The target is a bacterial 8-oxo-dGTP diphosphatase.

Target sequence: MLPIIVTAAILREGETVLITRRPLQSKHGGLWEFPGGKLDPNETPQEGLRRELREELGIDSEVGDIFEVVYFRYPQTPVLILAYECRHLDGVIQNIEVSEHRWVPVTELHRYDILPADAPIIARLQR

Starting minibinder sequence: MKLTKEEKQKIALKSVKKFLESFADALKRMVDELSDEEIEIHIAILFDLFALEAKKLNPENRKKAKKLLDKLIKEVKEKQEKKNQ

This is the structural model for those sequences.
């Protein structure tokens, strides 16, 4: 079964990273995740991630190197997550397609109900 | 100051190579946890993403990037073979 390809952003400020909360009525509503989304046809992962950060948070970003690749087997459909180091360039973060955003110290990520597919990303951030 | 055409190509090639290396390294770390079919799916995805990433490369640099891709896939398959022994 072919996975859905998803991008994710690692946006840092000091020892914190940005996580966002899904809208309550969405799939997995109320859980936290790294910002990003499904890759559209014919865009690179970097193009897709810049688009998603603009759509969800209203910010311009620089997408750097890939940080981690995660394959996660959800019961319905597997996902392949392409997580990238990113830098915030312009714009004030707005909650456009997310219910909440929060800068969280990397050591405190365990306090949040973060999507299970993001666990390997958290583990790598904490090494 | 504007970058020359050749300077843009050098930057683009470096970016594509880093993408290939990072994806392949991650895939090598996952080989023991993936079935043979899942490994082949990741390789196919890497080829598809390479085609997109390489659009900005001139023909000479596309050949260089493709040579790296082939080398990295060979390394993944070698690790897969050791897993299956």
């Amino acid at each position: 079964m072919l996975p859905i390809i998803v991008t994710a952003a690692i946006l840092r400020e000091g020892e914190t990273v940005l996580i966002t909360r899904r809208p309550l009525q969405s799939k997995h509503g109320g859980l936290w995740e790294f910002p990003g989304g499904k890759l559209d046809p014919n865009e690179t992962p970097q193009e897709g991630l810049r688009r998603e950060l603009r759509e969800e948070l209203g910010i311009d970003s620089e997408v750097g190197d890939i940080f981690e690749v995660v394959y996660f087997r959800y019961p319905q459909t597997p996902v392949l997550i392409l997580a990238y180091e990113c830098r915030h360039l312009d714009g004030v973060i707005q909650n456009i397609e997310v219910s909440e955003h929060r800068w969280v110290p990397v050591t405190e990520l365990h306090r949040y109900d973060i999507l299970p597919a993001d666990a390997p990303i958290i583990a790598r951030l904490q090494r | 100051m504007k970058l020359t055409k050749e300077e843009k190509q050098k930057i683009a090639l470096k970016s594509v190579k880093k993408f290939l290396e990072s994806f392949a390294d991650a895939l090598k770390r996952m080989v023991d946890e993936l079935s043979d079919e899942e490994i082949e799916i990741h390789i196919a995805i890497l080829f598809d993403l390479f085609a997109l990433e390489a659009k900005k490369l001139n023909p000479e640099n596309r050949k260089k990037a493709k040579k790296l891709l082939d080398k990295l896939i060979k390394e993944v398959k070698e690790k897969q073979e050791k897993k299956n022994q």

All structures and binding outcomes described here were predicted by computation, and none was measured.

## Variant 1: I45Y

The starting design served as the reference, the best design so far. Its I45, in the second helix, lay against the target's P3 and L80. The I45Y substitution reduced predicted affinity for the target and was dropped. The tyrosine reached the target's L2, P3 and I5 and hydrogen-bonded to the backbone of P3, but left L80. The added polar contact apparently did not make up for losing a compact hydrophobic fit.

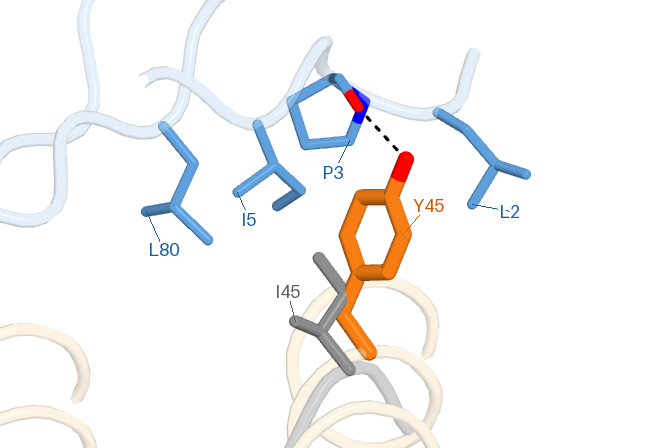
I45Y beside the target's L2, P3, I5 and L80, with the old side chain in gray, the new one in orange and target residues in blue. The close-ups each come from a single predicted structure, whose polar contacts are dashed; the text follows the consensus of the predictions, so the two can differ.

## Variant 2: L49M

One turn along that helix, the binder's L49 rested on the target's P45. Under L49M, predicted affinity held steady, so leucine stayed. Methionine kept the P45 contact, although the binder's L52 slipped off the target's N42. The proline ring seemed to accept either hydrophobic partner.

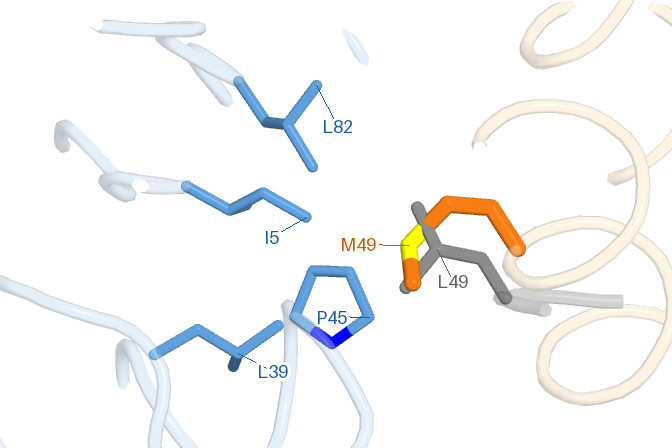
L49M with the target's I5, L39, P45 and L82.

## Variant 3: F19V

F19, in the binder's first helix, only grazed the target's Y84. For the F19V variant, predicted binding deteriorated, and the change was discarded. Valine made just glancing contact with the target's Q46 and I66. The large ring may have filled space at the interface or supported the binder's helices, so its sparse contacts probably understated its role.

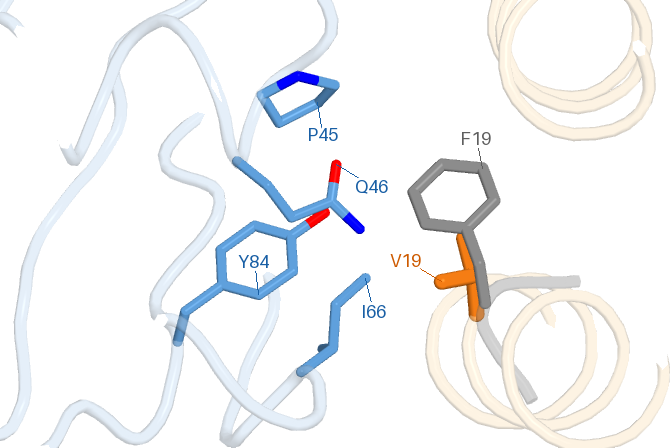
F19V with the target's P45, Q46, I66 and Y84.

## Variant 4: E37D

E37, early in the binder's second helix, had no lasting contact with the target. With E37D, the computed affinity stayed where it was, and the reference was retained. Aspartate, which carries the same charge on a shorter side chain, also stayed clear of the target.

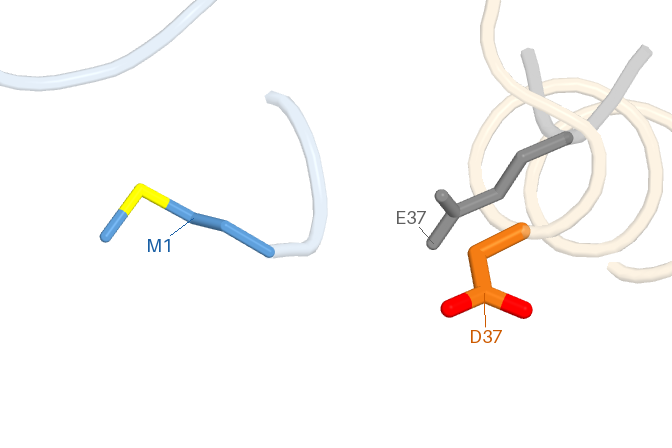
E37D near the target's M1.

## Variant 5: F19R

This change returned to the binder's F19 and its light contact with the target's Y84. F19R was expected to lower affinity sharply and was rejected. The variant could not be placed reliably on the target, leaving no new contacts to interpret. Arginine is large but charged, so the result suggested that this position needed hydrophobic character as well as bulk.

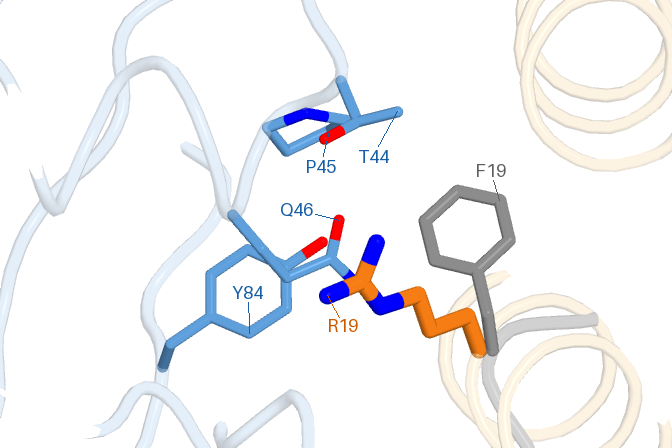
F19R, superimposed on the reference's pose, with the target's T44, P45, Q46 and Y84.

## Variant 6: R29K

The binder's R29, in the first helix, formed a salt bridge with the target's E68 while sitting near the like-charged R124. When R29K was made, predicted binding stayed put, and arginine was kept. Lysine held no persistent contact with the target. Losing an attraction and a repulsion together may have roughly canceled out in this reference.

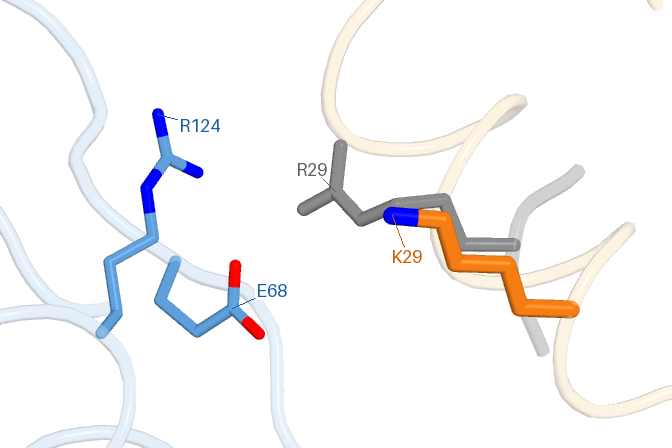
R29K with the target's E68 and R124.

## Variant 7: E37K

Here the charge was reversed at the binder's E37, which lay clear of the target. The E37K substitution was neutral with respect to predicted affinity and was not adopted. Lysine found no partner either. Together with E37D, this suggested an exposed position where charge mattered little.

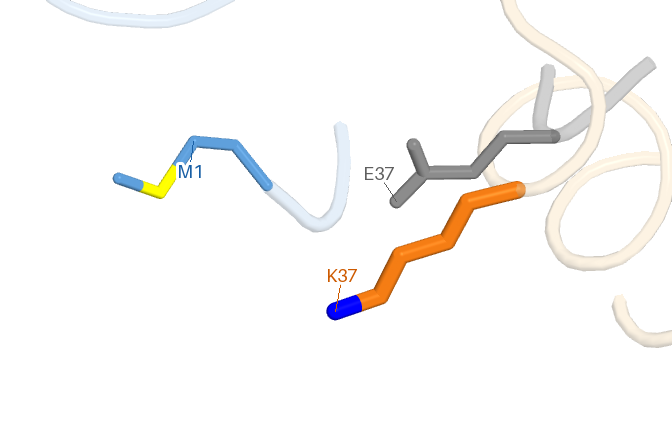
E37K near the target's M1.

## Variant 8: L34F

L34, in the loop between the binder's first two helices, leaned on Y71 in a target strand. Under L34F, predicted affinity went up, and this variant became the reference. Phenylalanine kept the Y71 contact, plausibly covering the tyrosine with a broader, flatter surface. Elsewhere, the binder's F19 met the target's L82, its R29 hydrogen-bonded to the backbone of V69, and its H42 reached P3. Some of the benefit may therefore have come from better seating of the whole binder.

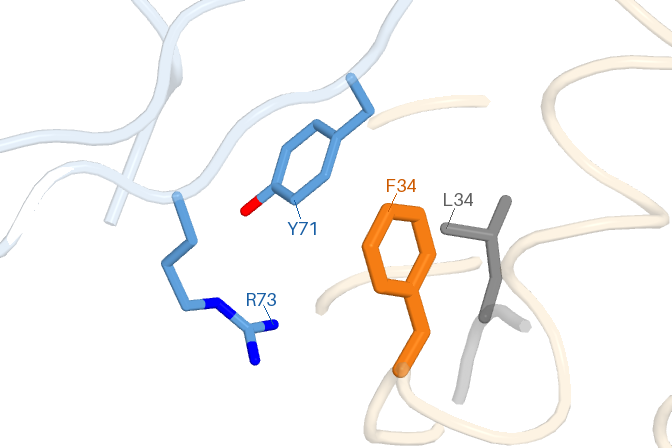
L34F with the target's Y71 and R73.

## Variant 9: L52I

In the new reference, L52 of the binder's second helix touched N42 and T44 in a target loop. For the L52I variant, modelled binding worsened, so leucine remained. Isoleucine held T44 but lost N42. The binder's K18 and F19 also gained contact with the target's I66, while F19 left L82. Isoleucine branches right beside the backbone, which may have limited its reach along the loop and shifted the binder.

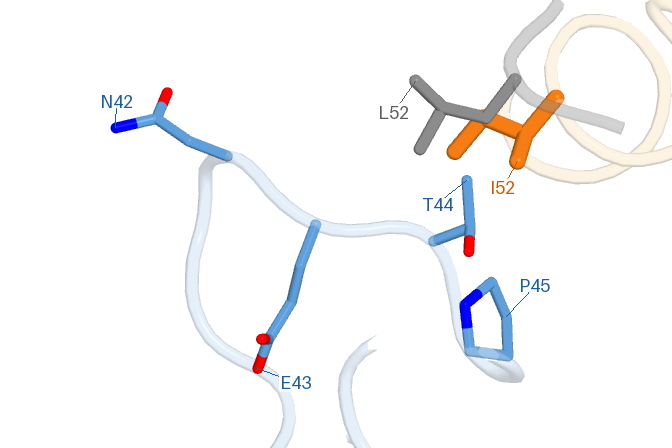
L52I with the target's N42, E43, T44 and P45.

## Variant 10: K56N

K56, farther along the binder's second helix, just brushed the target's Q46. With K56N, predicted affinity stayed about level, and the reference stood. Asparagine made no lasting contact, while the binder's F19 gained the target's I66 and its L52 lost N42. The lysine's marginal contact appeared dispensable.

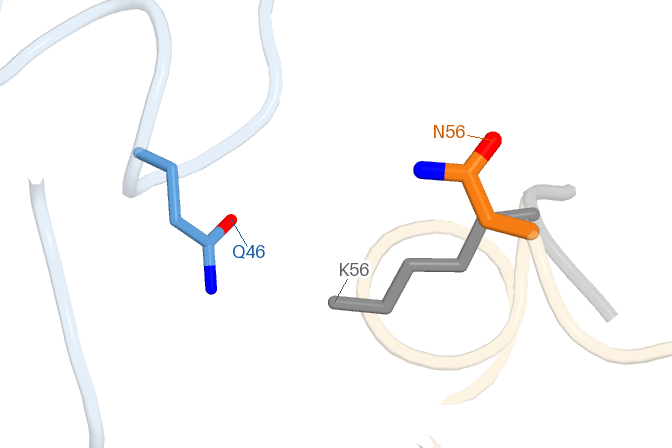
K56N near the target's Q46.

## Variant 11: F47R

F47, in the middle of the binder's second helix, did not engage the target. F47R was expected to leave affinity intact and was not carried forward. Arginine did not engage it either. The same swap had been very costly at the binder's position 19, and the likely difference was that position 47 lay away from the interface.

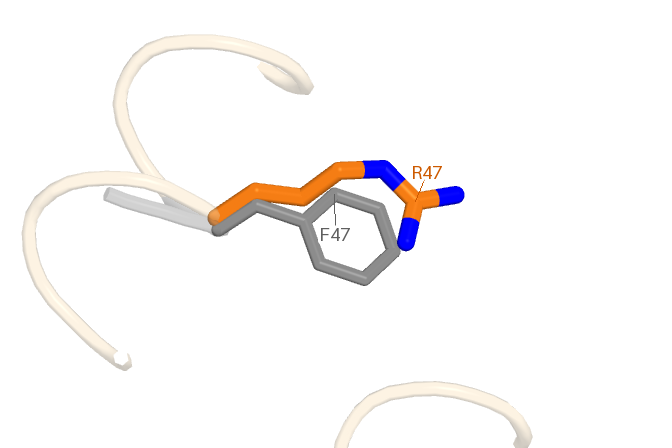
F47R, with no target residue close enough to be drawn.

## Variant 12: F19Y + S22K + H42S

In the reference, the binder's F19 touched the target's L82, its S22 touched I66, and its H42 lay against P3 and Y71. When F19Y + S22K + H42S was made, predicted binding went down steeply, and the set was rejected.

Y19 contacted the target's I66 in place of L82. K22 kept I66 but brought a positive charge near the target's R124, and the small S42 lost P3 and scarcely reached Y71. The binder's K18 also gained I66, and its L52 lost N42. Repulsion and poorer packing were both plausible causes, but no single change could be blamed.

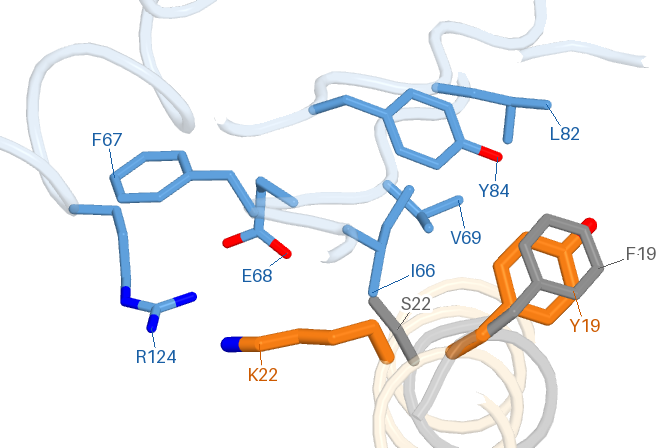
S22K and F19Y with the target's I66, E68, V69, L82, Y84 and R124.

## Variant 13: K56A

This change trimmed the binder's K56, which skimmed the target's Q46, to a methyl group. The K56A substitution had no appreciable effect on predicted affinity, and lysine stayed. Alanine made no stable contact, though the binder's E38 gained a hydrogen bond to the target's Y71 and its H42 reached L80. As with K56N, the long side chain seemed unnecessary in this reference.

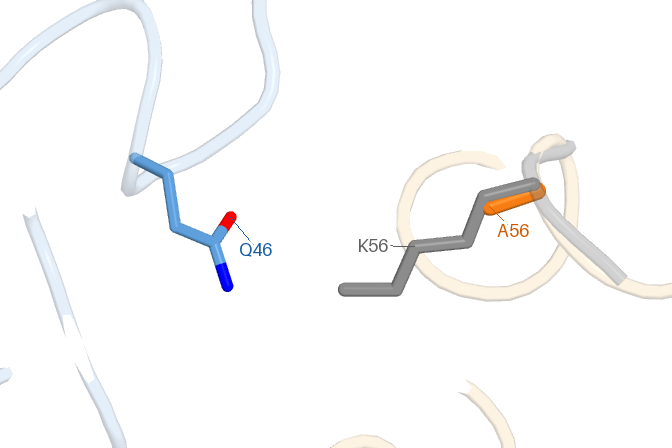
K56A near the target's Q46.

## Variant 14: E53M

The binder's E53, in the second helix, hydrogen-bonded to Q46 near the start of a target helix. Under E53M, computed affinity rose, and the variant became the reference, now carrying L34F + E53M.

Methionine gave up the hydrogen bond and settled against the target's T44 and P45. The binder's H42 met L80 and its L49 regained P45, although its K56 came near the target's like-charged R50. Covering the nonpolar parts of threonine and proline was probably worth more than a hydrogen bond that water could also supply.

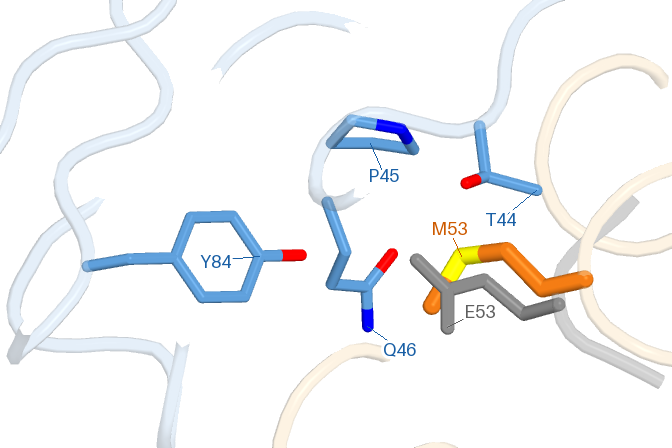
E53M with the target's T44, P45, Q46 and Y84.

## Variant 15: K14R + H42L + L52M

The binder's K14, in the first helix, had no regular partner on the target. Its H42 touched the target's P3, Y71 and L80, and its L52 touched N42. For the K14R + H42L + L52M variant, predicted binding improved, and all three changes entered the reference.

R14 formed a salt bridge with the target's D65. L42 let go of P3 but kept Y71 and L80, offering them a fully nonpolar surface. M52 stretched along the target's N42, E43 and T44, and the binder's E38 moved against Y71. Each change had a plausible benefit, but the gain could be credited only to the group.

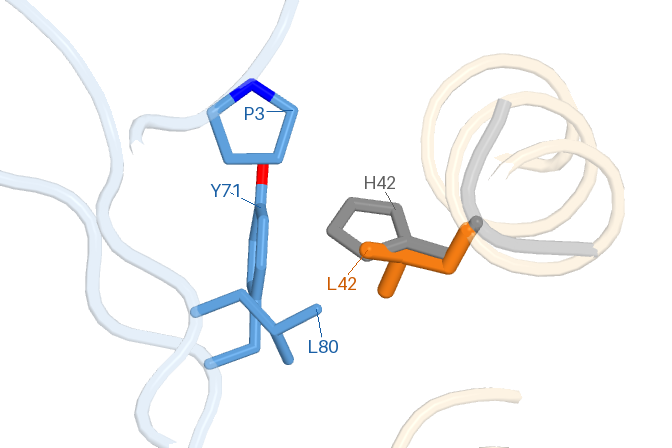
H42L with the target's P3, Y71 and L80.

## Variant 16: V31I

V31, late in the binder's first helix, made no sustained contact with the target. With V31I, predicted affinity fell drastically, and valine was kept. No dependable bound arrangement emerged, and the contacts did not explain why. The extra carbon may have disturbed the binder's own packing, but that remained a guess.

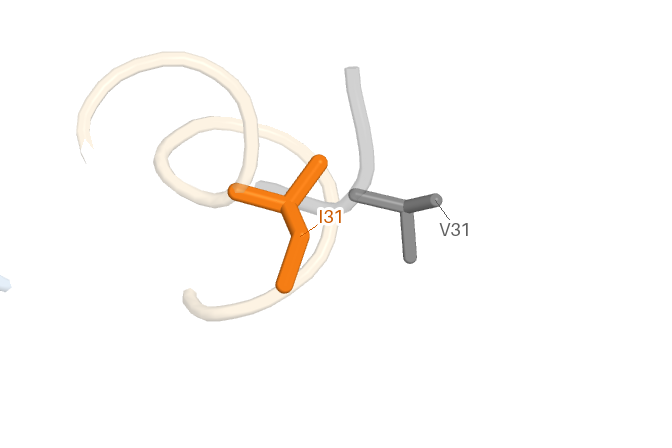
V31I, with no target residue close enough to be drawn.

## Variant 17: R29K

R29K was tried again on the current reference, where the binder's R29 still formed a salt bridge with the target's E68. This time R29K was expected to lower affinity greatly, and it was rejected. The prediction gave no trustworthy placement for the binder.

Unlike in variant 6, the arginine had no listed repulsion from the target's R124, so replacing it may have sacrificed the attraction with nothing in return. That would hardly account for so large a drop, but the pair of results showed that a change tolerated in one background need not be tolerated in another.

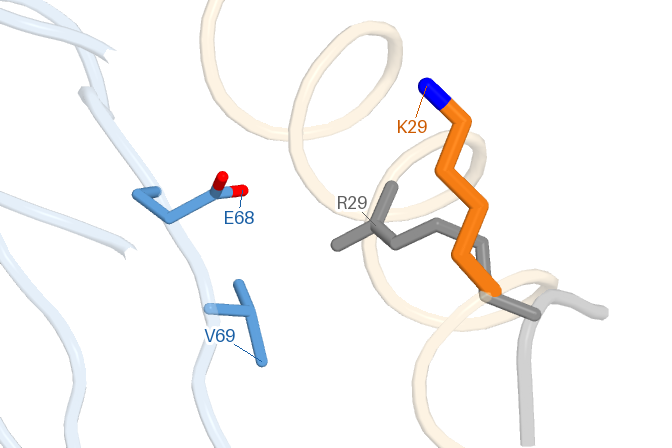
R29K, superimposed on the reference's pose, with the target's E68 and V69.

## Variant 18: M52E

The binder's M52 lay along the target's N42, E43 and T44. When M52E was made, predicted binding barely moved, so methionine remained. Glutamate kept the same contacts despite approaching the target's like-charged E47. Read alongside L52I, this suggested that reach and shape mattered more than hydrophobicity against this polar loop.

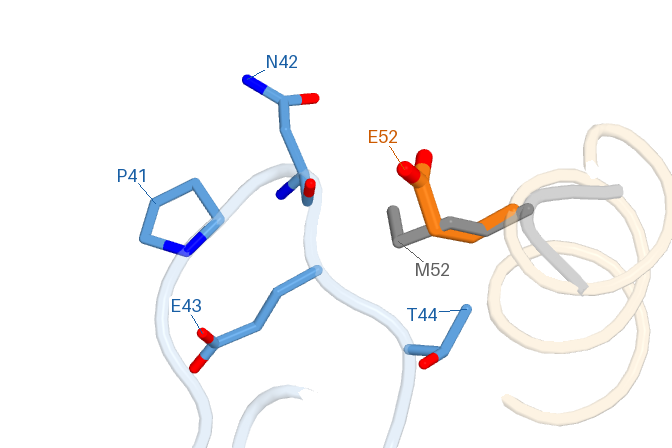
M52E with the target's P41, N42, E43 and T44.

## Variant 19: F34L + I45V + M52L

In the reference, the binder's F34 covered the target's Y71 and R73, its I45 touched P3, and its M52 spanned N42 through T44. The F34L + I45V + M52L combination severely reduced predicted affinity and was discarded. No credible complex was obtained. The set undid the favorable L34F, shortened position 45 and restored the original leucine at 52. Thinning the packing in several places at once was a plausible cause, though the individual effects could not be separated.

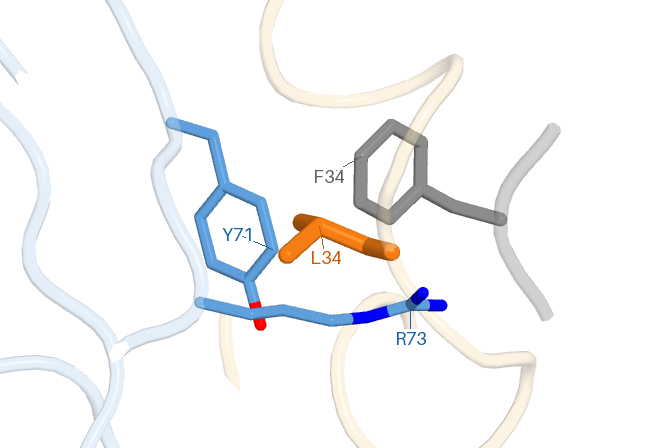
F34L, superimposed on the reference's pose, with the target's Y71 and R73.

## The resulting design

The best design overall was variant 15, which differed from the start by K14R + L34F + H42L + L52M + E53M. It was predicted to bind far better than the starting design, with a confidently modelled interface.

Final sequence: MKLTKEEKQKIALRSVKKFLESFADALKRMVDEFSDEEIEILIAILFDLFAMMAKKLNPENRKKAKKLLDKLIKEVKEKQEKKNQ

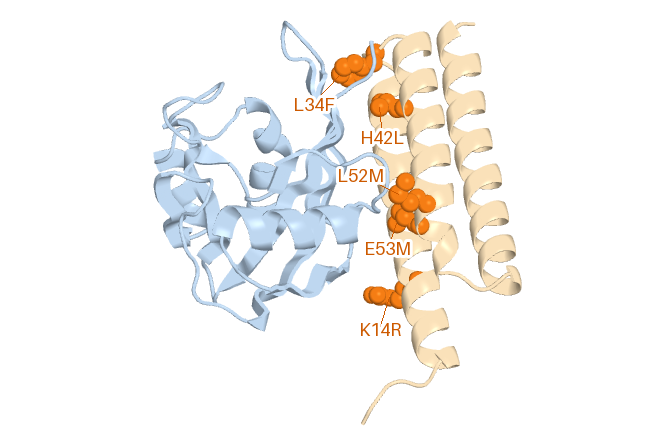
The whole final complex, with the target in pale blue, the binder in pale orange and the side chains that differ from the start as orange spheres.

## What this target wants from a binder

The predictions favored hydrophobic coverage of the target's strands at V69, Y71, L80 and L82, supplied by the binder's F19, F23, A26, M30, F34 and L42. Phenylalanine was preferred to leucine at binder position 34, and to valine or arginine at 19. Isoleucine suited position 45, against the target's P3, better than tyrosine did.

They also favored covering the target's N42 through P45. This took leucine or methionine at binder position 49, methionine over glutamate at 53, and a long, flexible side chain at 52, where methionine and glutamate served about equally.

Around these patches, the best model paired opposite charges: the binder's R14 and K18 with the target's D65, R29 with E68, E38 with R73, and K56 with E47. Arginine was the safer choice at binder position 29, whereas 37, 47 and 56 tolerated the changes tried.

The predictions argued against shrinking or charging the binder's F19, placing isoleucine at 52, and enlarging V31 even though it lay outside the interface. Lysine at 22 near the target's R124, tyrosine at 19, serine at 42 and valine at 45 were also suspect, but each was tested only alongside other changes.